A phenylalanine stands out at this site on D-aminoacyl-tRNA deacylase from Pteridaceae: it projects from a strand of the target and meets side chains from both a strand and the helix of a 72-residue minibinder.

Target sequence: MRALVQRVRSARVEVDNHIITEIGPGLLVLVGFTHTDSLLDAESISKKILRLPLFASKETEYPLDLNVMQKNYELLLVSQFSLYGVFKGNRLDFHGAMPSEQAKPIYEALVEIFCQQYDPGRVKDGKFGIKRQVFAVNDGPLAIQLDSESNE

Starting binder: DEQEFLGAVVFKFPDDDGDEELEFTAQVFRQPDGSLSAQFTGPDADKISEAGRERLRALLFEQIEEFLARQQ

The predicted pose of the binder on its target:
């Protein structure tokens, strides 16, 4: 399971030019699923994301000192199948991405895991399997790639 | 400062010796003026030449419509 974690001033999801969900300061989390992913991968990657020190503290002068939970910031989760894309020659190939029907229950479970590990009021569901647009204002920019399998 | 996120791809390429993979992520955005941009991040993003980045941008932007059609 792969994630791309982006620090944002704001982000939102729109469907048919209507905002269906949004966050202020926090994290835009893109998640991709591969064929071998399970709920164990979801538990692993959510734990890493919530514990990443990505925000400044007034006390330490470290620019990357506090995690999203310590800041009481928001998290927007969006599925991104292309995180398992590879070039075959000059063409993108997505055979490594889990099919949408199989990925949907794992995505929904991941949202629930984030709600249990953090705060349901601060975890926003970007909705799986709909045609949508994602907008963001970066904070930095700062983007961190994570993989559930590379975590020893 | 607002931009539309279109997609992201993780790249893994052999280095010159073939012993390790260079790994980075490309994110594709649409700017308010309608132009496309790419942002390169990850552990090896600084190791990619400007010529290499231009080639990857060209390939990604050429394929962006097919990419978007698959996101659903």
């Amino acid at each position: 399971m792969r994630a791309l974690v982006q620090r944002v001033r704001s982000a939102r999801v729109e469907v048919d030019n209507h905002i269906i969900t949004e966050i202020g300061p926090g994290l835009l989390v893109l998640v991709g699923f591969t064929h071998t992913d399970s709920l164990l991968d979801a538990e692993s990657i959510s734990k890493k994301i919530l514990r990443l020190p990505l925000f400044a503290s007034k006390e330490t002068e470290y620019p990357l000192d506090l995690n999203v939970m310590q800041k009481n910031y928001e998290l927007l989760l969006v599925s991104q199948f292309s995180l398992y894309g590879v070039f075959k020659g000059n063409r993108l190939d997505f055979h490594g991405a889990m099919p949408s029907e199989q990925a949907k229950p794992i995505y929904e479970a991941l949202v629930e895991i984030f709600c249990q590990q953090y705060d349901p009021g601060r975890v926003k569901d970007g909705k799986f399997g709909i045609k949508r647009q994602v907008f963001a204002v970066n904070d930095g920019p700062l983007a961190i790639q994570l993989d559930s399998e590379s975590n020893e | 400062d607002e931009q539309e996120f279109l997609g992201a791809v993780v790249f893994k390429f052999p280095d010159d010796d073939g012993d390790e993979e260079l790994e980075f992520t490309a994110q594709v955005f649409r700017q308010p003026d309608g132009s496309l941009s790419a942002q390169f991040t990850g552990p090896d993003a600084d190791k990619i030449s400007e010529a290499g980045r231009e080639r990857l941008r060209a390939l990604l932007f050429e394929q962006i419509e097919e990419f978007l059609a698959r996101q659903q």

That residue is target Phe87. The binder's first strand also pairs with the backbone of target Val134 and Ala136, while its helix runs past target Asn90, Arg91 and Phe94. All structures and changes in binding here are computed, and none has been checked by measurement.

## Variant 1

With Glu4→Asp, Phe5→Tyr and Gln27→Glu, predicted binding is far weaker than in the starting design. Originally, first-strand Glu4 hydrogen-bonds to target Gln133, its neighbour Phe5 rests against target Leu30, Gln80 and Val134, and second-strand Gln27 hydrogen-bonds to target Gln6. The variant cannot be placed reliably, so its contacts are unknown. Burying a tyrosine hydroxyl among nonpolar side chains is one possible cost.

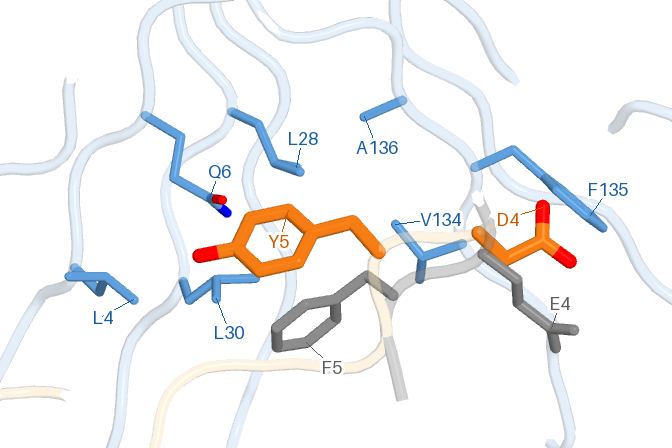
Phe5→Tyr and Glu4→Asp laid onto the earlier pose, with old side chains gray, new ones orange and target residues, including Leu30, Val134 and Phe135, blue. These views use one predicted model apiece and draw its polar contacts as dashes; the text follows the consensus of the predictions, so the two can differ.

## Variant 2

Phe24→Ala, Leu59→Phe and Gln71→Tyr are modeled together, and appear to leave binding about the same. Second-strand position 24 loses a marginal contact with target Gln145, and helix position 59 still meets target Phe87 and Asn90. In the binder's tail, Tyr71 stays against target Phe81 and trades a hydrogen bond to Gln80 for contact with Phe94. Gains and losses may cancel, and the starting design stays.

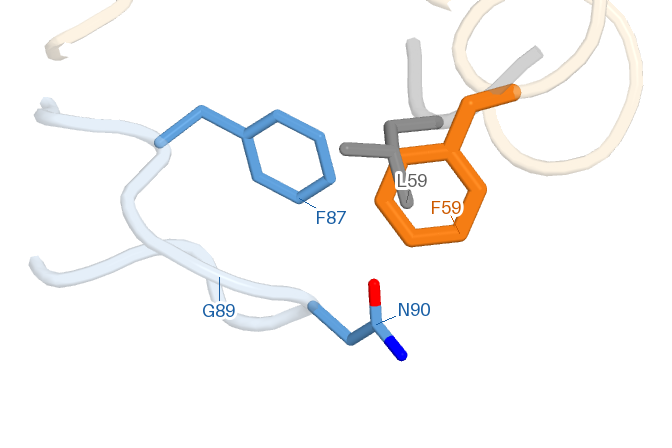
Binder Leu59→Phe beside target Phe87, Gly89 and Asn90.

## Variant 3

The binder with Val9→Met is predicted to be a comparable hit to the starting design. The longer first-strand side chain keeps target Gly85 and Leu92 and also reaches Val86 and Phe87. The binder's helix, however, loses hydrogen bonds to target Asn90 and Leu92, which may offset the extra packing. Val9 stays.

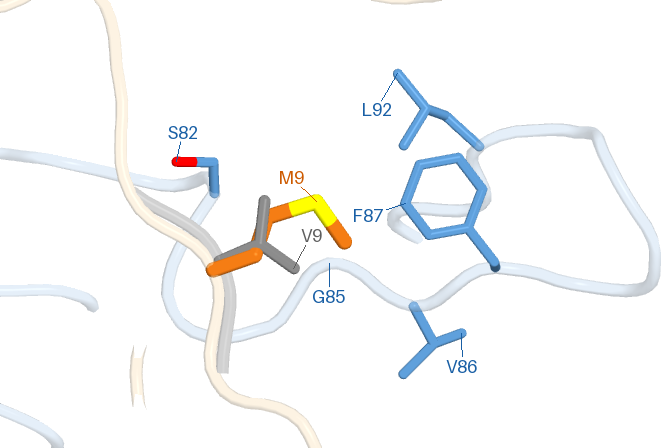
Binder Val9→Met among target Gly85, Val86, Phe87 and Leu92.

## Variant 4

In the Ala8→His, Val10→Tyr and Gln39→Tyr variant, computed binding is far weaker than in the starting design. Before the change, binder Ala8 makes a backbone hydrogen bond to target Ser82, binder Val10 touches target Arg2, and third-strand Gln39 touches target Pro141. No dependable arrangement emerges afterward. Three bulky rings may crowd the binder's sheet off the target, though none can be singled out.

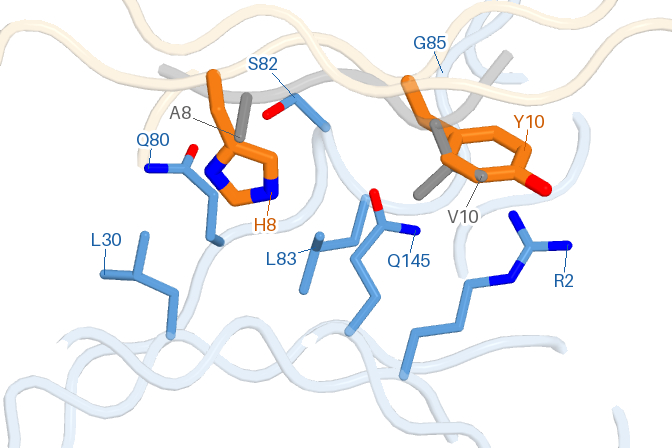
Binder Val10→Tyr and Ala8→His with target Arg2, Ser82, Leu83 and Gln145.

## Variant 5

Modeling Phe11→Leu with Glu54→Ala suggests enhanced binding. First-strand Leu11 lies against target Phe87, as the phenylalanine does, while helix position 54 has no lasting target contact in either form. Leucine may fit the ring more easily, or alanine may favor the binder's helix, but the contacts do not explain the gain. Both replacements are carried forward.

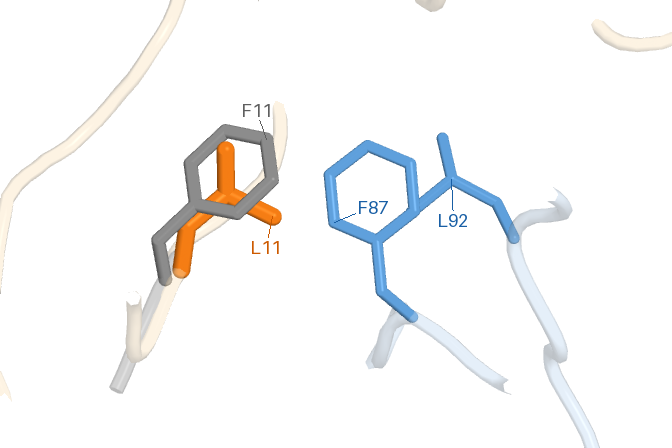
Binder Phe11→Leu beside target Phe87 and Leu92.

## Variant 6

The binder with Phe5→Leu is a stronger predicted hit than the best design so far. Leu5 keeps the first strand's backbone hydrogen bond to target Val134 and still nestles against target Leu30 and Val134, but no longer presses on polar Gln80. A smaller aliphatic side chain probably suits this nonpolar patch better than a rigid ring. As the only replacement, Leu5 earns the credit and is kept.

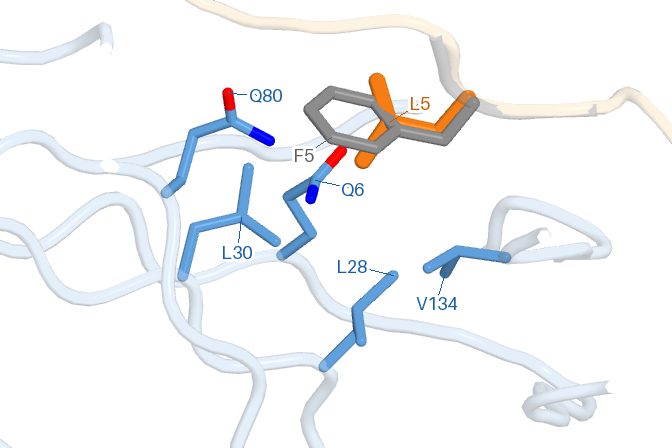
Binder Phe5→Leu among target Leu28, Leu30, Gln80 and Val134.

## Variant 7

With Glu4→Leu and Leu11→Lys, the bond with the target is predicted to be weaker than in the best design so far. Binder position 4 leaves target Gln133 and Phe135 for the Leu30 and Val134 patch. Binder Asp1 also takes over from Glu2 in the salt bridge to target Arg12, suggesting that the strand slips by one residue. Binder Lys11 leaves target Phe87 and lies by target Arg2, where like charges would repel. Either effect could explain the loss.

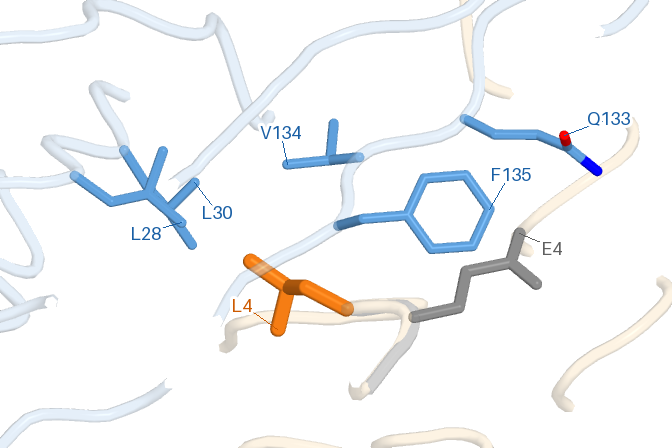
Binder Glu4→Leu with target Leu30, Gln133, Val134 and Phe135.

## Variant 8

Gln39→Leu and Leu60→Val are modeled here, and appear to impair binding severely. Both positions make only glancing contact beforehand. Afterward, third-strand Leu39 sits against target Pro141, and helix Val60 against target Phe87. These local contacts do not explain the drop. Changes elsewhere might: binder Ala8 loses its backbone pairing with target Leu83, binder Val10 pairs with target Gly85, and binder Glu23 loses its hydrogen bond to target Gln145.

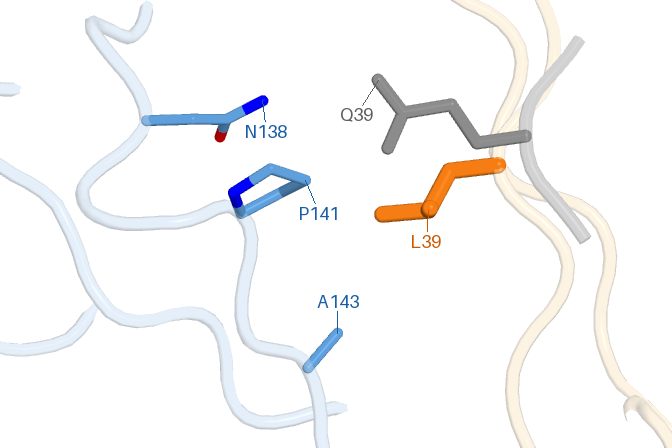
Binder Gln39→Leu near target Asn138, Pro141 and Ala143.

## Variant 9

The binder with Glu2→Lys, Ala8→Gly and Gly42→Met is computed to be a far weaker hit than the best design so far. Its position on the target is uncertain, leaving only the old contacts to reason from. Lysine reverses the charge that pairs with target Arg12, and glycine may loosen the backbone that bonds to target Ser82 and Leu83. Methionine adds bulk to a binder loop that only grazes target Gln145.

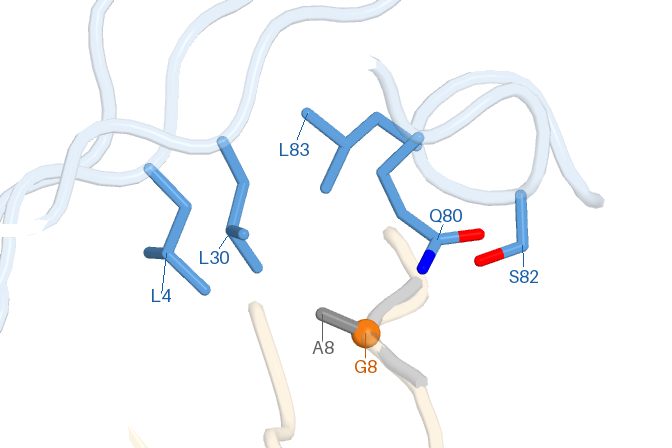
Binder Ala8→Gly with target Gln80, Ser82 and Leu83.

## Variant 10

In the Thr25→Ser and Leu56→Ile variant, predicted binding is about as strong as in the best design so far. Second-strand Ser25 retains a hydroxyl, the hydrogen bond to target Gln145 and contact with target Leu4. Helix position 56 loses contact with target Phe87, apparently at little net cost. Neither replacement is kept.

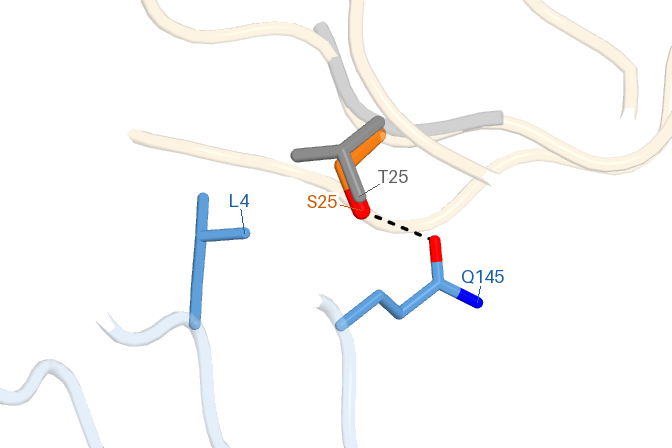
Binder Thr25→Ser beside target Leu4 and Gln145.

## Variant 11

The modeled replacement is Asp16→Pro, and it appears to leave binding essentially unaffected. This binder loop position makes no sustained target contact with either residue, which probably explains why removing a charge and restricting the backbone matter little. Asp16 stays.

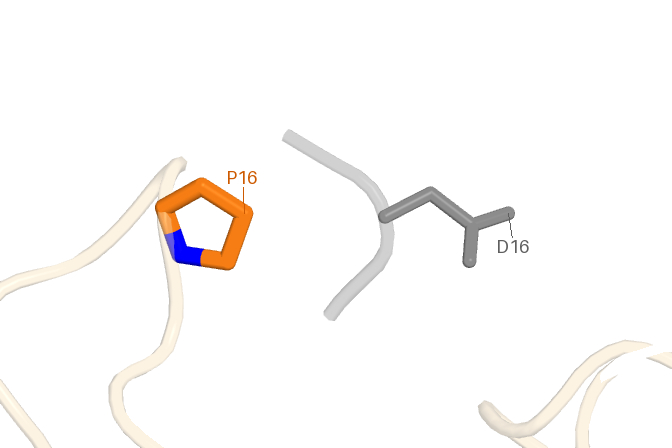
Binder Asp16→Pro, with the old binder laid onto the new pose and no target residue close enough to draw.

## Variant 12

The binder with Gln3→Leu, Leu59→Met and Gln63→Lys is a weaker predicted hit than the best design so far. Binder Leu3 preserves backbone pairing with target Ala136, and binder Met59 keeps target Phe87 but leaves Asn90. Further along the helix, Lys63 loses the glutamine's hydrogen bonds to the backbone of target Asn90 and Leu92. Binder Glu66 also loses its salt bridge to target Arg91, so a positive charge near that arginine is a plausible cause.

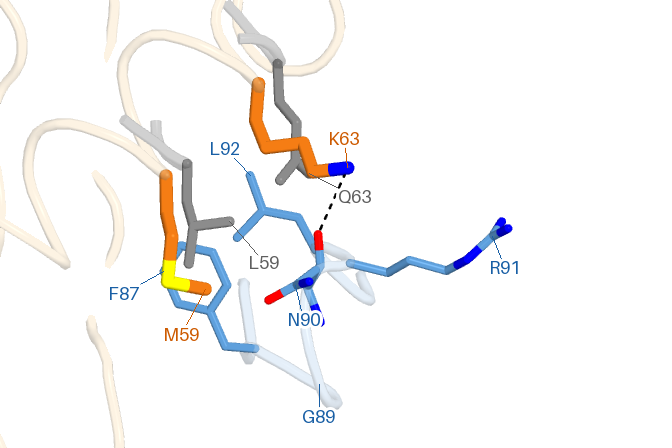
Binder Gln63→Lys and Leu59→Met along target Phe87, Asn90, Arg91 and Leu92.

## Variant 13

With Ala8→Leu and Leu56→Lys, binding is expected to be far weaker than in the best design so far. Binder Leu8 presses against target Gln80, Ser82 and Leu83 but loses the backbone pairing with Leu83, and binder Leu5 loses its packing against target Val134. Helix Lys56 no longer reaches target Phe87. Isoleucine gives up that same contact without evident harm, so crowding at position 8 or the new charge at 56 seems a likelier cause.

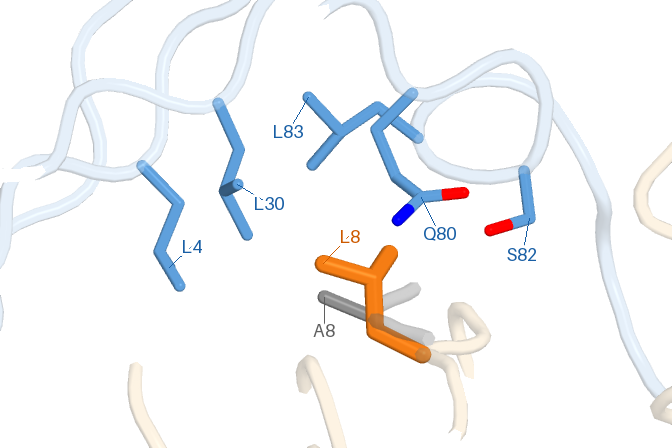
Binder Ala8→Leu among target Leu30, Gln80, Ser82 and Leu83.

## Variant 14

Modeled together, Glu4→Tyr, Leu11→Met and Arg70→Val appear to impair binding greatly. Binder Tyr4 still lies on target Gln133 and Phe135 but lacks the hydrogen bond to Gln133, and binder Met11 keeps target Phe87. At the end of the helix, Val70 loses the arginine's contacts with target Phe81 and Phe94. Either loss may contribute, as may valine's poor fit to helices.

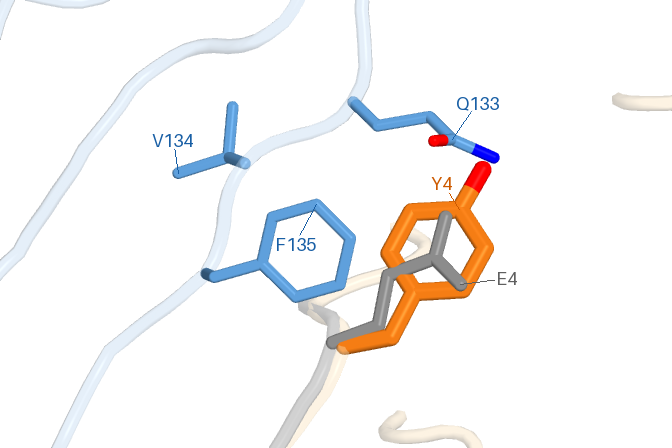
Binder Glu4→Tyr beside target Gln133, Val134 and Phe135.

## Variant 15

The binder with Val9→Phe and Gln71→Glu is computed to be a comparable hit to the best design so far. Binder position 9 moves from target Gly85 to Ser82, Leu92 and Phe94, while binder Phe67 loses contact with that leucine. In the tail, Glu71 exchanges hydrogen bonds to target Gln80 and Arg132 for a salt bridge to Arg132. Contacts seem to be traded more than added, and neither replacement is kept.

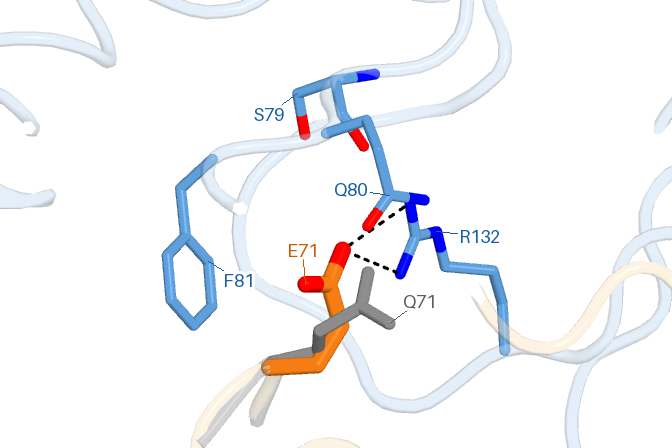
Binder Gln71→Glu near target Gln80, Phe81 and Arg132.

## Variant 16

In the Asp1→Trp and Phe29→Lys variant, the predicted bond with the target is weaker than in the best design so far. The binder's first residue skims target Ala136 and Val137 in both forms, but loses a faint contact with target Arg9. Second-strand position 29 stays at the fringe of target Gln6 and Asn138. These contacts explain little, though a more positive binder may suit this arginine-rich site less well.

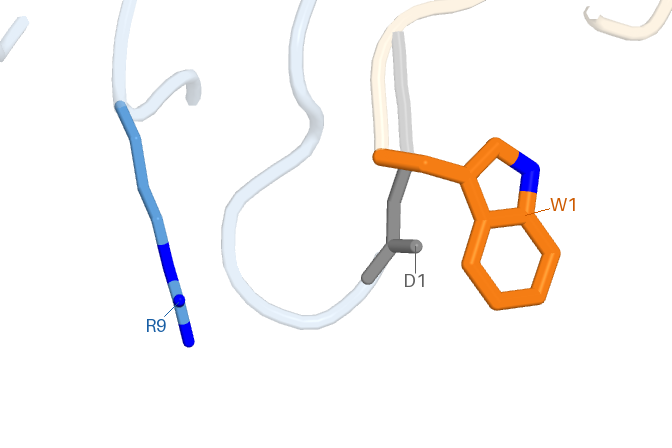
Binder Asp1→Trp near target Arg9.

## Variant 17

Gly7→Met, Leu59→Met and Gln63→Asn are modeled in this case, and appear to enhance binding. First-strand Gly7 only brushes target Gln80, whereas Met7 reaches target Ser82 and Leu92. On the helix, Met59 keeps target Phe87 and leaves Asn90. Binder Asn63 preserves the hydrogen bonds to the backbone of target Asn90 and Leu92, and lies against Arg91 and Leu92. Met59 also occurs in the weaker Lys63 variant, so filling space at 7 and shortening the amide at 63 are plausible sources of the gain, although neither is isolated. All three are kept.

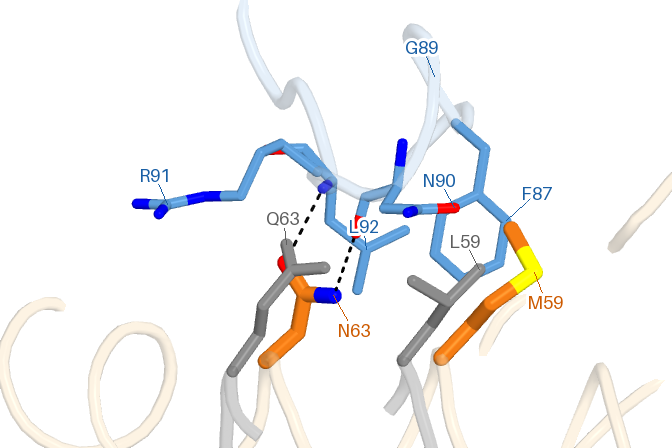
Binder Gln63→Asn and Leu59→Met along target Phe87, Asn90, Arg91 and Leu92.

## The resulting design

Variant 17 is the best overall, with a confidently modeled interface and far better predicted binding than the start. It carries Phe5→Leu, Gly7→Met, Phe11→Leu, Glu54→Ala, Leu59→Met and Gln63→Asn.

Final sequence: DEQELLMAVVLKFPDDDGDEELEFTAQVFRQPDGSLSAQFTGPDADKISEAGRARLRAMLFENIEEFLARQQ

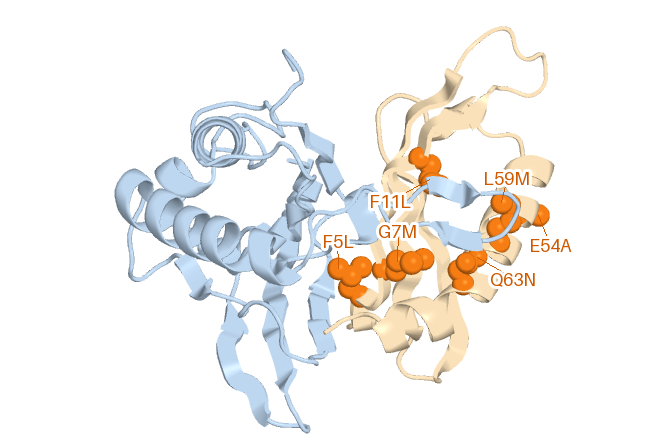
The whole final complex, with the target pale blue, the binder pale orange and side chains that differ from the start as orange spheres.

## What this target wants

The predictions favor a first strand whose positions 3, 5 and 8 pair with the backbone of target Ala136, Val134 and Leu83. The clearest side-chain preference is leucine at binder position 5, against target Leu30 and Val134. With less certainty, since these replacements come in groups, they favor alanine at 8, methionine at 7 against target Leu92, and nonpolar side chains at 11, 59 and 60 around target Phe87.

Among polar contacts, the favored binder has glutamates at 2 and 66 facing target Arg12 and Arg91, glutamate at 4 bonding to target Gln133, and a small hydroxyl residue at 25 bonding to target Gln145. An amide at 63 holds the backbone of target Asn90 and Leu92.

The predictions argue against lysines near the target's arginines, bulk or glycine at position 8, and hydrophobic replacements at 4. Extra packing is not reliably rewarded, especially when the first strand's backbone pairing shifts with it.